Designing a minibinder against Paenibacillus YlxR

The target is YlxR, an RNA-binding protein of the DUF448 family from Paenibacillus, and the sequence used here may be just one domain of it.

Target sequence: MNYKCFIIVILILSFTTTGCGKNERAVMTGLIVKLGENSVLVVEQKENKPRAIYVSITNAKIIDEKKNFLNKDQLKLGMNVEVWVTDEIAESYPEQAMGTKLVIKTLENKSGSSISQEVAIGKALGYSKDEINNPYIRKAEFHVAIKQWHVEIGNFLDEAKIIVKKINSDTGEVIAR

Starting binder, 64 residues: NDDDDDYIDILGFRIRRRNRKHSYEYLLKMFREIDKDFSDDDEDLSDEEFERRFRRDYESGFRQ

Predicted complex (target, then binder):
Amino acid sequence: MNYKCFIIVILILSFTTTGCGKNERAVMTGLIVKLGENSVLVVEQKENKPRAIYVSITNAKIIDEKKNFLNKDQLKLGMNVEVWVTDEIAESYPEQAMGTKLVIKTLENKSGSSISQEVAIGKALGYSKDEINNPYIRKAEFHVAIKQWHVEIGNFLDEAKIIVKKINSDTGEVIAR
Amino acid sequence: NDDDDDYIDILGFRIRRRNRKHSYEYLLKMFREIDKDFSDDDEDLSDEEFERRFRRDYESGFRQ
């Protein structure tokens, strides 16, 4: 299967079906919980046992749902992204792969919040970095009456470690307690 | 020989043995890039020193 399209692709794939039989594929959608210069940690948003993948973005295209290209420096903690990779995935936990594409998948906006859900999540991740080494977002809830985002953060390598960050929906500042 | 023999440990990561079919250079490059970005304990290892540690674990994994 190594020759499935590689060697023949140089000559043949230029005229074969586009998008069919390619080596790149979407593998998950999740939140950026760590940002590096050339890679990101993307973790599924769920309450238990999330999929987590370190993704090299050195050669990745970054696009939004309107197909506009973005630069790596526009990626932020808390962004929801669909991850596209080559077939060569290191099957560890977190997984590791070379990304071919990140597609920004904007989360639902909540009426009454001046900041987006992604910004609230990103702030919560920033405020929790000294408390949780391997963060994942279990849930993010907007409480309109008190103008707060409540972001529940777990450690995907330590199921007992769960914290909640309360974020002011107008300023993005953490609310103590 | 059971399912536990399908994994090796490289630099603290437990990866499936079938990843051996990827080129050594591919795995090294990926591990190095991710380590550079996210290792808070990184002592500014040279690429040569990183590869020496990677190779030690890679080769040790194949002796199992």

The site on the target combines strand residues, including K34, S39, Y54, S56 and Q96 to M98, with loop residues, including G36 to N38, T58 and D87 to S92. All structures and binding outcomes below come from computation, and none has been measured.

Every substitution is in the binder, and each trial is compared with the parent sequence, the best design up to that point. The starting binder has no reliably predicted placement on the target, so its residues cannot be assigned contacts.

Trial 1. What happens when F13->L shrinks an aromatic side chain in the second strand and D35->F puts one into the first helix?

Result: Predicted binding is about the same. The placement stays uncertain, and the parent sequence is kept.

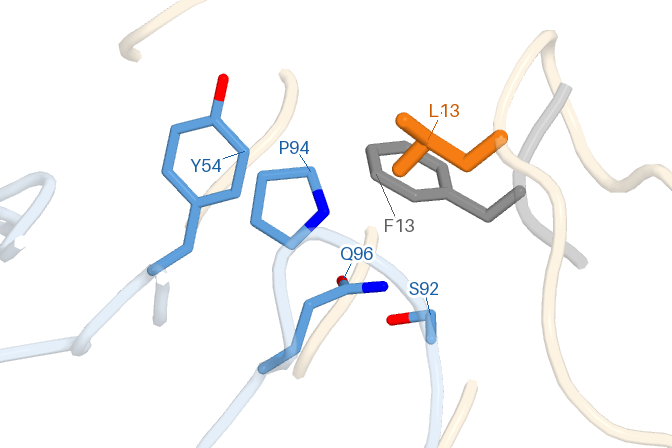
F13->L with target Y54, S92, P94 and Q96; close-ups show the old side chain in gray, the new one in orange and target residues in blue. These views use one predicted model apiece and draw its polar contacts as dashes; some don't hold up in repeat predictions, and the text doesn't count them.

Trial 2. How does the second strand respond to I15->H, which adds polarity, and R16->N, which removes a positive charge?

Result: The variant performs about as well in silico and is not adopted. There is still no dependable pose from which to read contacts.

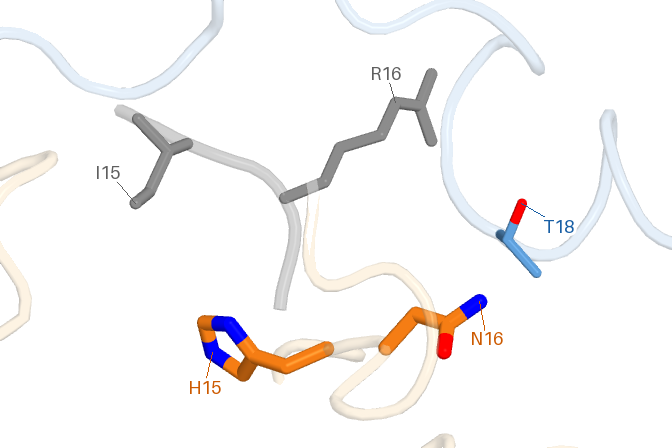
I15->H and R16->N with target T18, the old binder superimposed on the new pose.

Trial 3. In the first helix, what follows from K29->P together with I34->L, a change of hydrophobic shape?

Result: The design is predicted to bind more weakly and is dropped. Proline lacks the backbone NH that a helix needs for hydrogen bonding, so it may disturb the fold, though the leucine could also contribute.

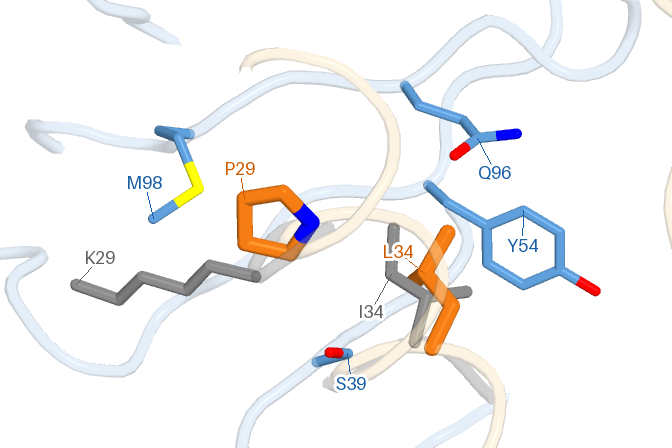
I34->L and K29->P with target S39, Y54, Q96 and M98.

Trial 4. What if two phenylalanines of the first helix become aliphatic, through F31->V and F38->L?

Result: This pair underperforms in silico and is discarded. Smaller side chains offer less packing surface, but without a settled pose that reason is a guess.

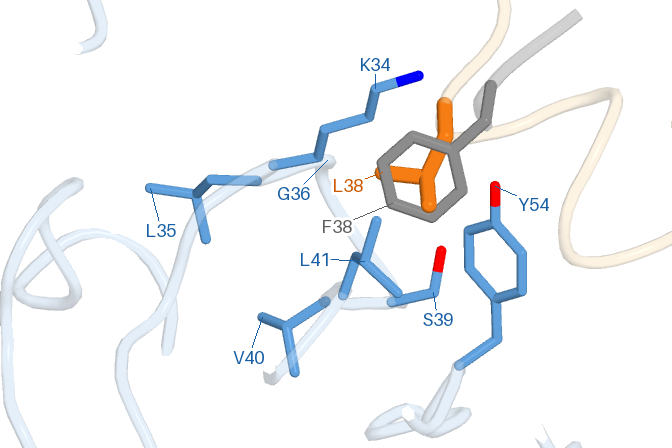
F38->L with target K34, L35, G36, S39, V40, L41 and Y54.

Trial 5. In the loop after the second strand, what is the effect of the charge reversal R18->E with the added ring of N19->Y?

Result: Predicted binding is weaker, and the parent sequence stands. A new negative charge might suit the site's acidic loops poorly, although no contacts confirm this.

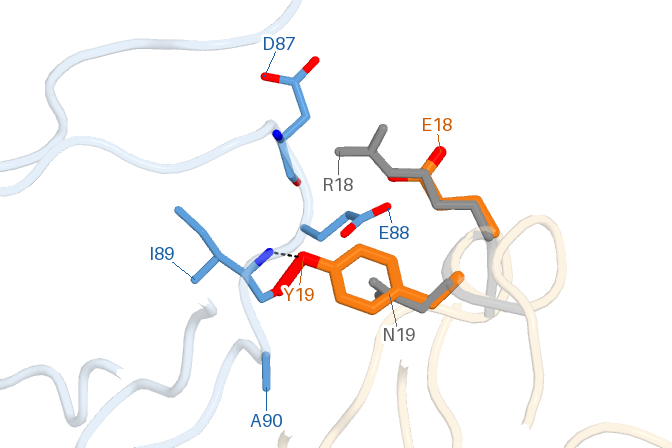
N19->Y and R18->E with target D87 to A90, the old binder superimposed on the new pose.

Trial 6. How does the first helix fare with F31->S, which removes a ring, and D37->H, which removes a negative charge?

Result: By the model, the variant is less likely to bind, so it is set aside. Both replacements of F31 have accompanied a decline, which hints that its bulk matters, but neither was made alone.

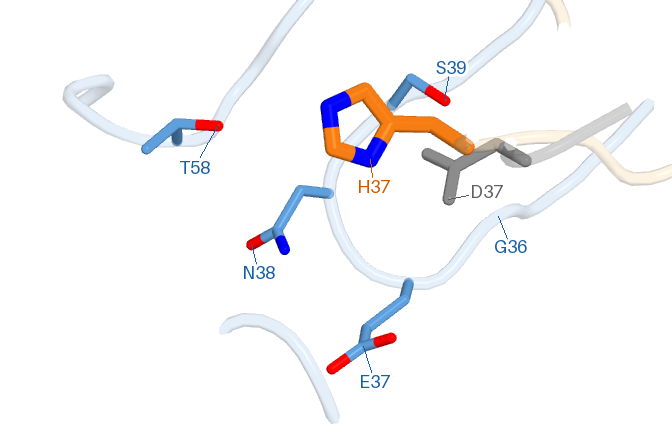
D37->H with target G36 to S39 and T58.

Trial 7. What comes of pairing I34->L with D37->V, which makes an acidic helix position hydrophobic?

Result: The pair is expected to reduce affinity and is not kept. Valine cannot hydrogen bond through its side chain and favors helices only weakly, and either property could play a part.

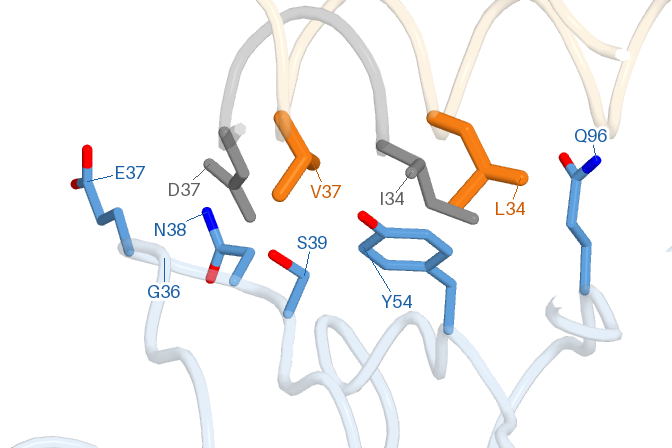
D37->V and I34->L with target G36 to S39, Y54 and Q96.

Trial 8. What if the loop retains its charge through R18->K while the helix takes a neutral polar residue through D37->T?

Result: The variant underperforms the parent sequence in silico and is dropped. Threonine may be a poor stand-in for aspartate, or lysine for arginine; the uncertain pose cannot tell us which.

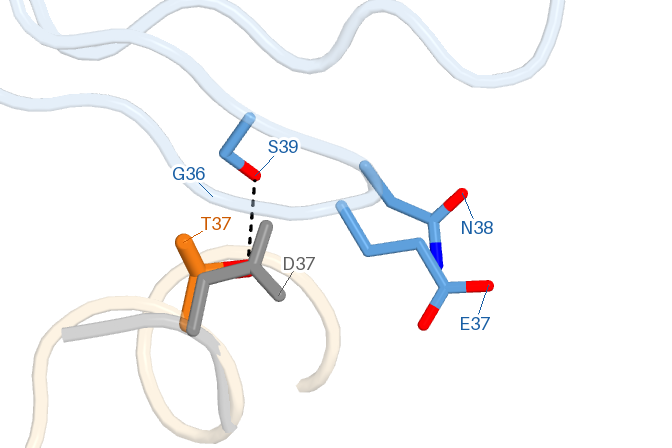
D37->T with target G36 to S39.

Trial 9. What do Y7->F, which removes a hydroxyl in the first strand, and K29->E, which reverses a helix charge, do together?

Result: Weaker binding is predicted, and neither is kept. The binder is already rich in acidic residues, so another may be unhelpful, but there are no trustworthy contacts to check.

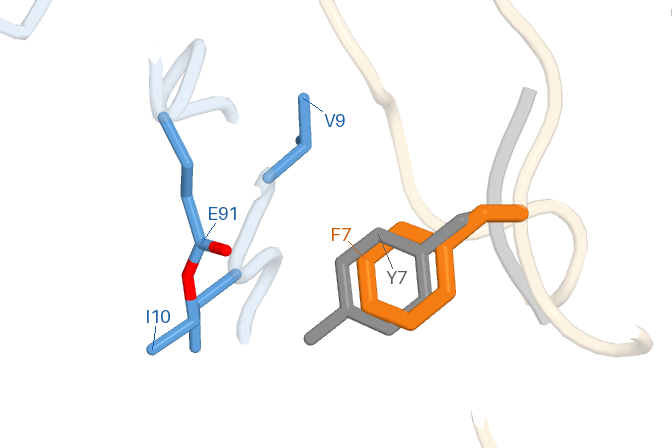
Y7->F with target V9, I10 and E91, the old binder superimposed on the new pose.

Trial 10. What happens when opposite charges are both removed, by R16->Q in the second strand and D37->V in the first helix?

Result: This design is less likely to bind, by the model, and is passed over. Histidine, threonine and valine at position 37 have all come with declines, suggesting a preference for aspartate, though each had a companion substitution.

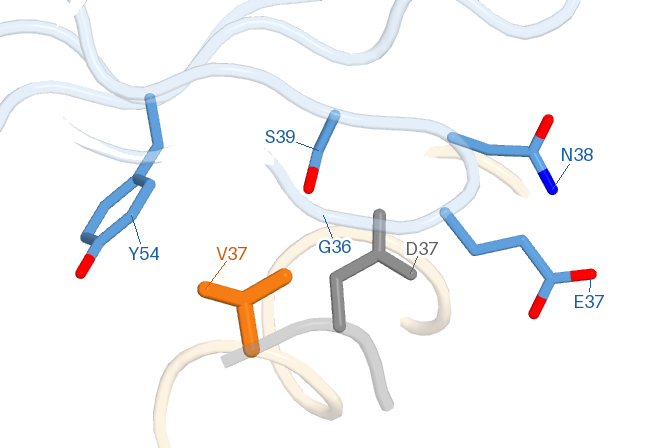
D37->V with target G36 to S39 and Y54.

Trial 11. How does a hydrophobic strand residue, R16->I, combine with the helix substitution F38->L?

Result: Predicted binding weakens, so the parent sequence remains. F38->L has now appeared in two unfavorable pairs, which makes loss of its ring a plausible but unproven cause.

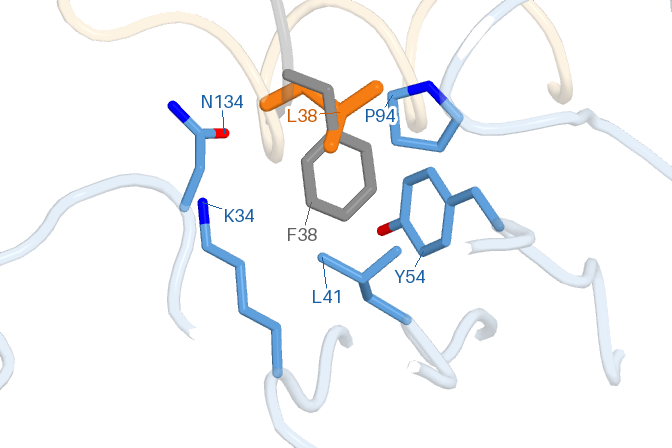
F38->L with target K34, L41, Y54, P94 and N134, the old binder superimposed on the new pose.

Trial 12. What is the effect of two glutamines, N19->Q in the loop and K29->Q in the first helix?

Result: Predicted binding hardly moves, and the pair is not adopted. Position 29 may tolerate a neutral, helix-friendly residue better than proline or glutamate, though the pose remains unresolved.

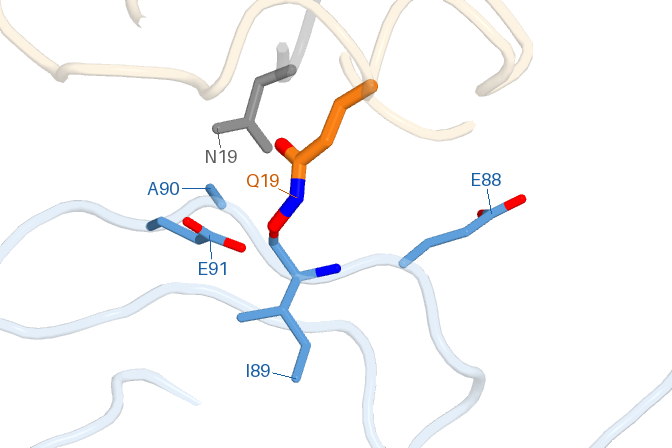
N19->Q with target E88 to E91.

Trial 13. What if I15->V trims the second strand while H22->F makes the loop more hydrophobic?

Result: The variant and the parent sequence are roughly level in silico. The binder still finds no definite position, and nothing is carried forward.

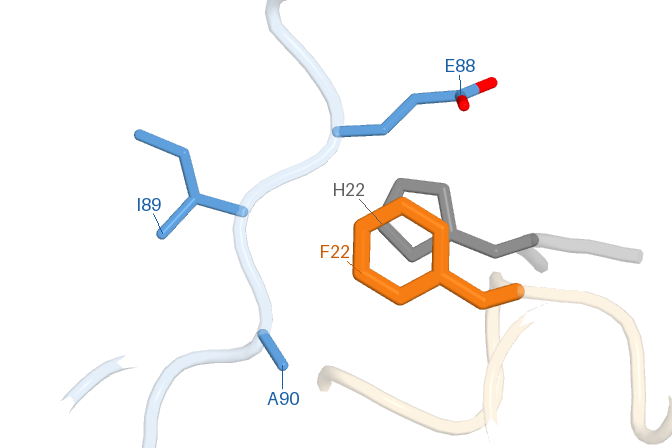
H22->F with target E88, I89 and A90.

Trial 14. What follows from K21->P in the loop and E33->D, which shortens an acidic side chain in the first helix? Neither old residue has contacts that can be assigned.

Result: The design is predicted to bind far more tightly and becomes the parent sequence. It now has a well-defined pose, in which binder D33 rests against target N38 and S56 and hydrogen bonds to target S56 and T58. The shorter side chain may hold its carboxylate at a suitable distance from these hydroxyl-bearing residues.

Binder P21 makes no lasting contact with the target, but it could stiffen the loop leading into the helix. Because the substitutions came together, neither can take the credit alone.

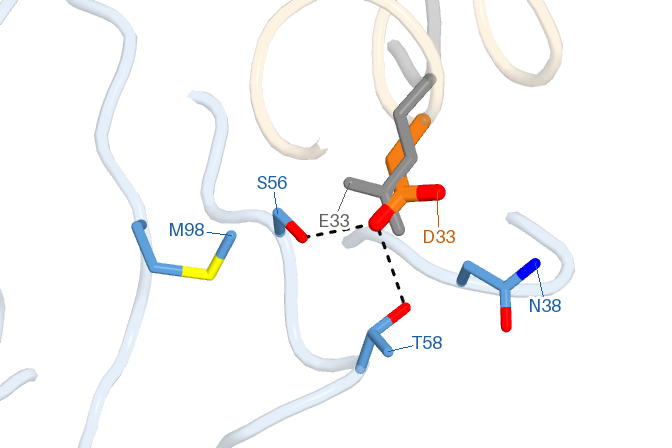
E33->D with target N38, S56, T58 and M98.

Trial 15. Binder Y7 lies against target E91, and binder I15 against target A90. What do Y7->R and I15->V do to these strand positions?

Result: Predicted binding is stronger, and both substitutions enter the parent sequence. Binder R7 keeps the packing against target E91 and adds a salt bridge, while V15 still meets target A90. The backbones of binder R18 and N19 also gain hydrogen bonds to target E88.

Charge pairing is a likely contributor, and the smaller valine may let the strand settle closer. I15->V brought no evident gain in trial 13, but it had a different partner there and no established pose.

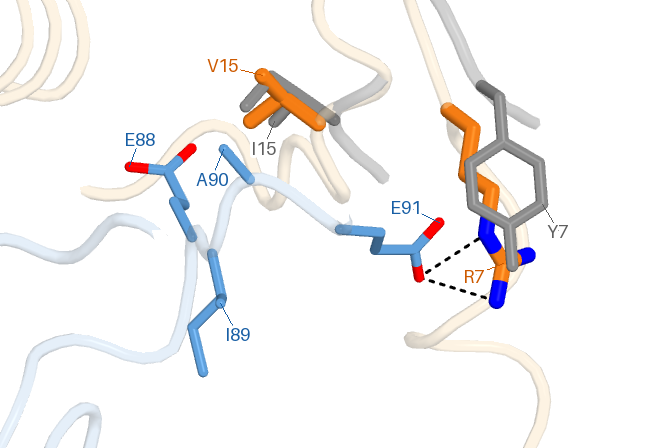
I15->V and Y7->R with target E88 to E91.

Trial 16. Neither binder H22 in the loop nor Y58 in the second helix touches the target consistently. What happens with H22->F and Y58->F?

Result: The pair is expected to reduce affinity and is rejected. F58 still makes no persistent contact, while F22 now presses on target E88. Binder R17 also meets that glutamate, and the backbone of binder S23 hydrogen bonds to it. However, binder R18 loses its packing against target D87 and E88 and its backbone hydrogen bond to E88. The loop seems to have rearranged, exchanging useful contacts for a hydrophobic ring beside a charge.

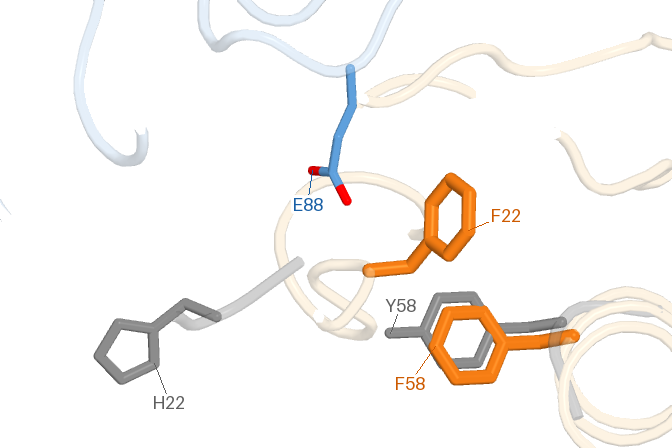
H22->F and Y58->F with target E88, the old binder superimposed on the new pose.

Trial 17. Binder D5, in the N-terminal loop, has no regular target partner, while R7 packs and forms a salt bridge with target E91. What is the effect of D5->Y and R7->Y?

Result: The variant underperforms in silico and is not kept. Y5 reaches target D87, but Y7 only grazes target E91 and the salt bridge is gone. Binder R18 no longer packs against target D87 and E88, and binder N19 loses its backbone hydrogen bond to E88. Together with trial 15, this suggests that position 7 benefits from a positive charge, although Y5 may also displace the nearby loop.

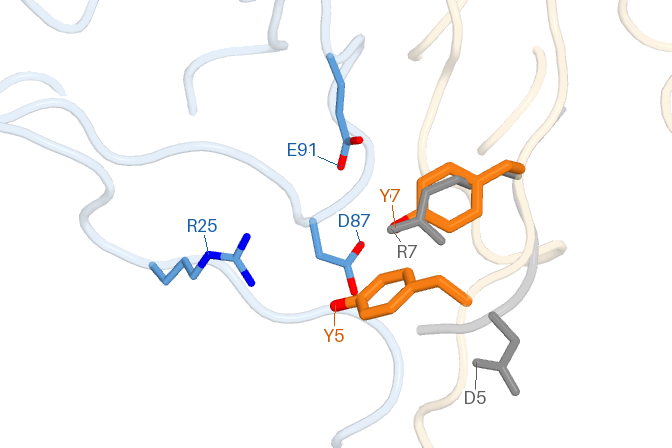
R7->Y and D5->Y with target R25, D87 and E91.

The best design overall comes from trial 15 and carries Y7->R, I15->V, K21->P and E33->D. It has a confidently modelled interface and is predicted to bind far more tightly than the starting binder.

Final sequence: NDDDDDRIDILGFRVRRRNRPHSYEYLLKMFRDIDKDFSDDDEDLSDEEFERRFRRDYESGFRQ

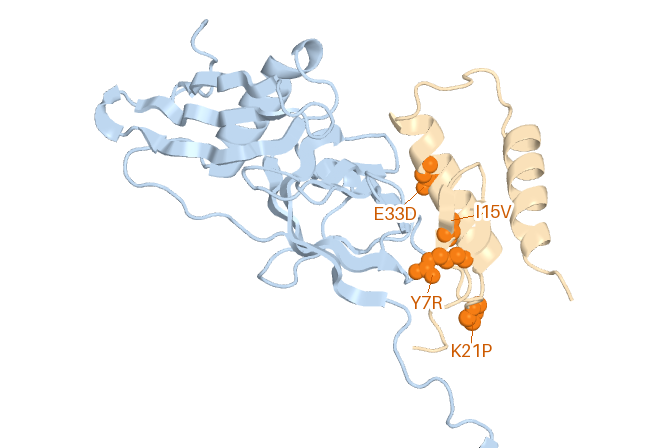
The final complex, with the target pale blue, the binder pale orange and side chains that differ from the start as orange spheres.

Along the target's acidic loop, the predictions favor positive side chains and available backbone. Binder R7 and R16 form salt bridges with target E91, and binder R20 with target D87. The backbones of binder R14 and R16 pair with those of target E91 and I89, respectively. Binder V15 supplies a small hydrophobic contact with target A90, while S23 and the backbones of R18 and N19 hydrogen bond to target E88.

On the target's strands, the model favors hydrophobic packing. Binder F13, M30, F31 and I34 gather around target Q96, with I34 also meeting target Y54. Binder F38 covers target K34 to G36, S39, V40 and Y54. Beside this patch, short acidic side chains appear to fit: binder D33 hydrogen bonds to target S56 and T58, and binder D37 to target S39 and the backbone of target E37 to S39, despite the like charge of E37.

The predictions argue against shrinking binder F31 or F38, replacing I34 with leucine, giving up D37 or R7, placing proline within the first helix, or disturbing the loop around R18. All these cautions rest on paired substitutions, many made before there was a dependable pose, so they are tendencies rather than proven effects of single residues.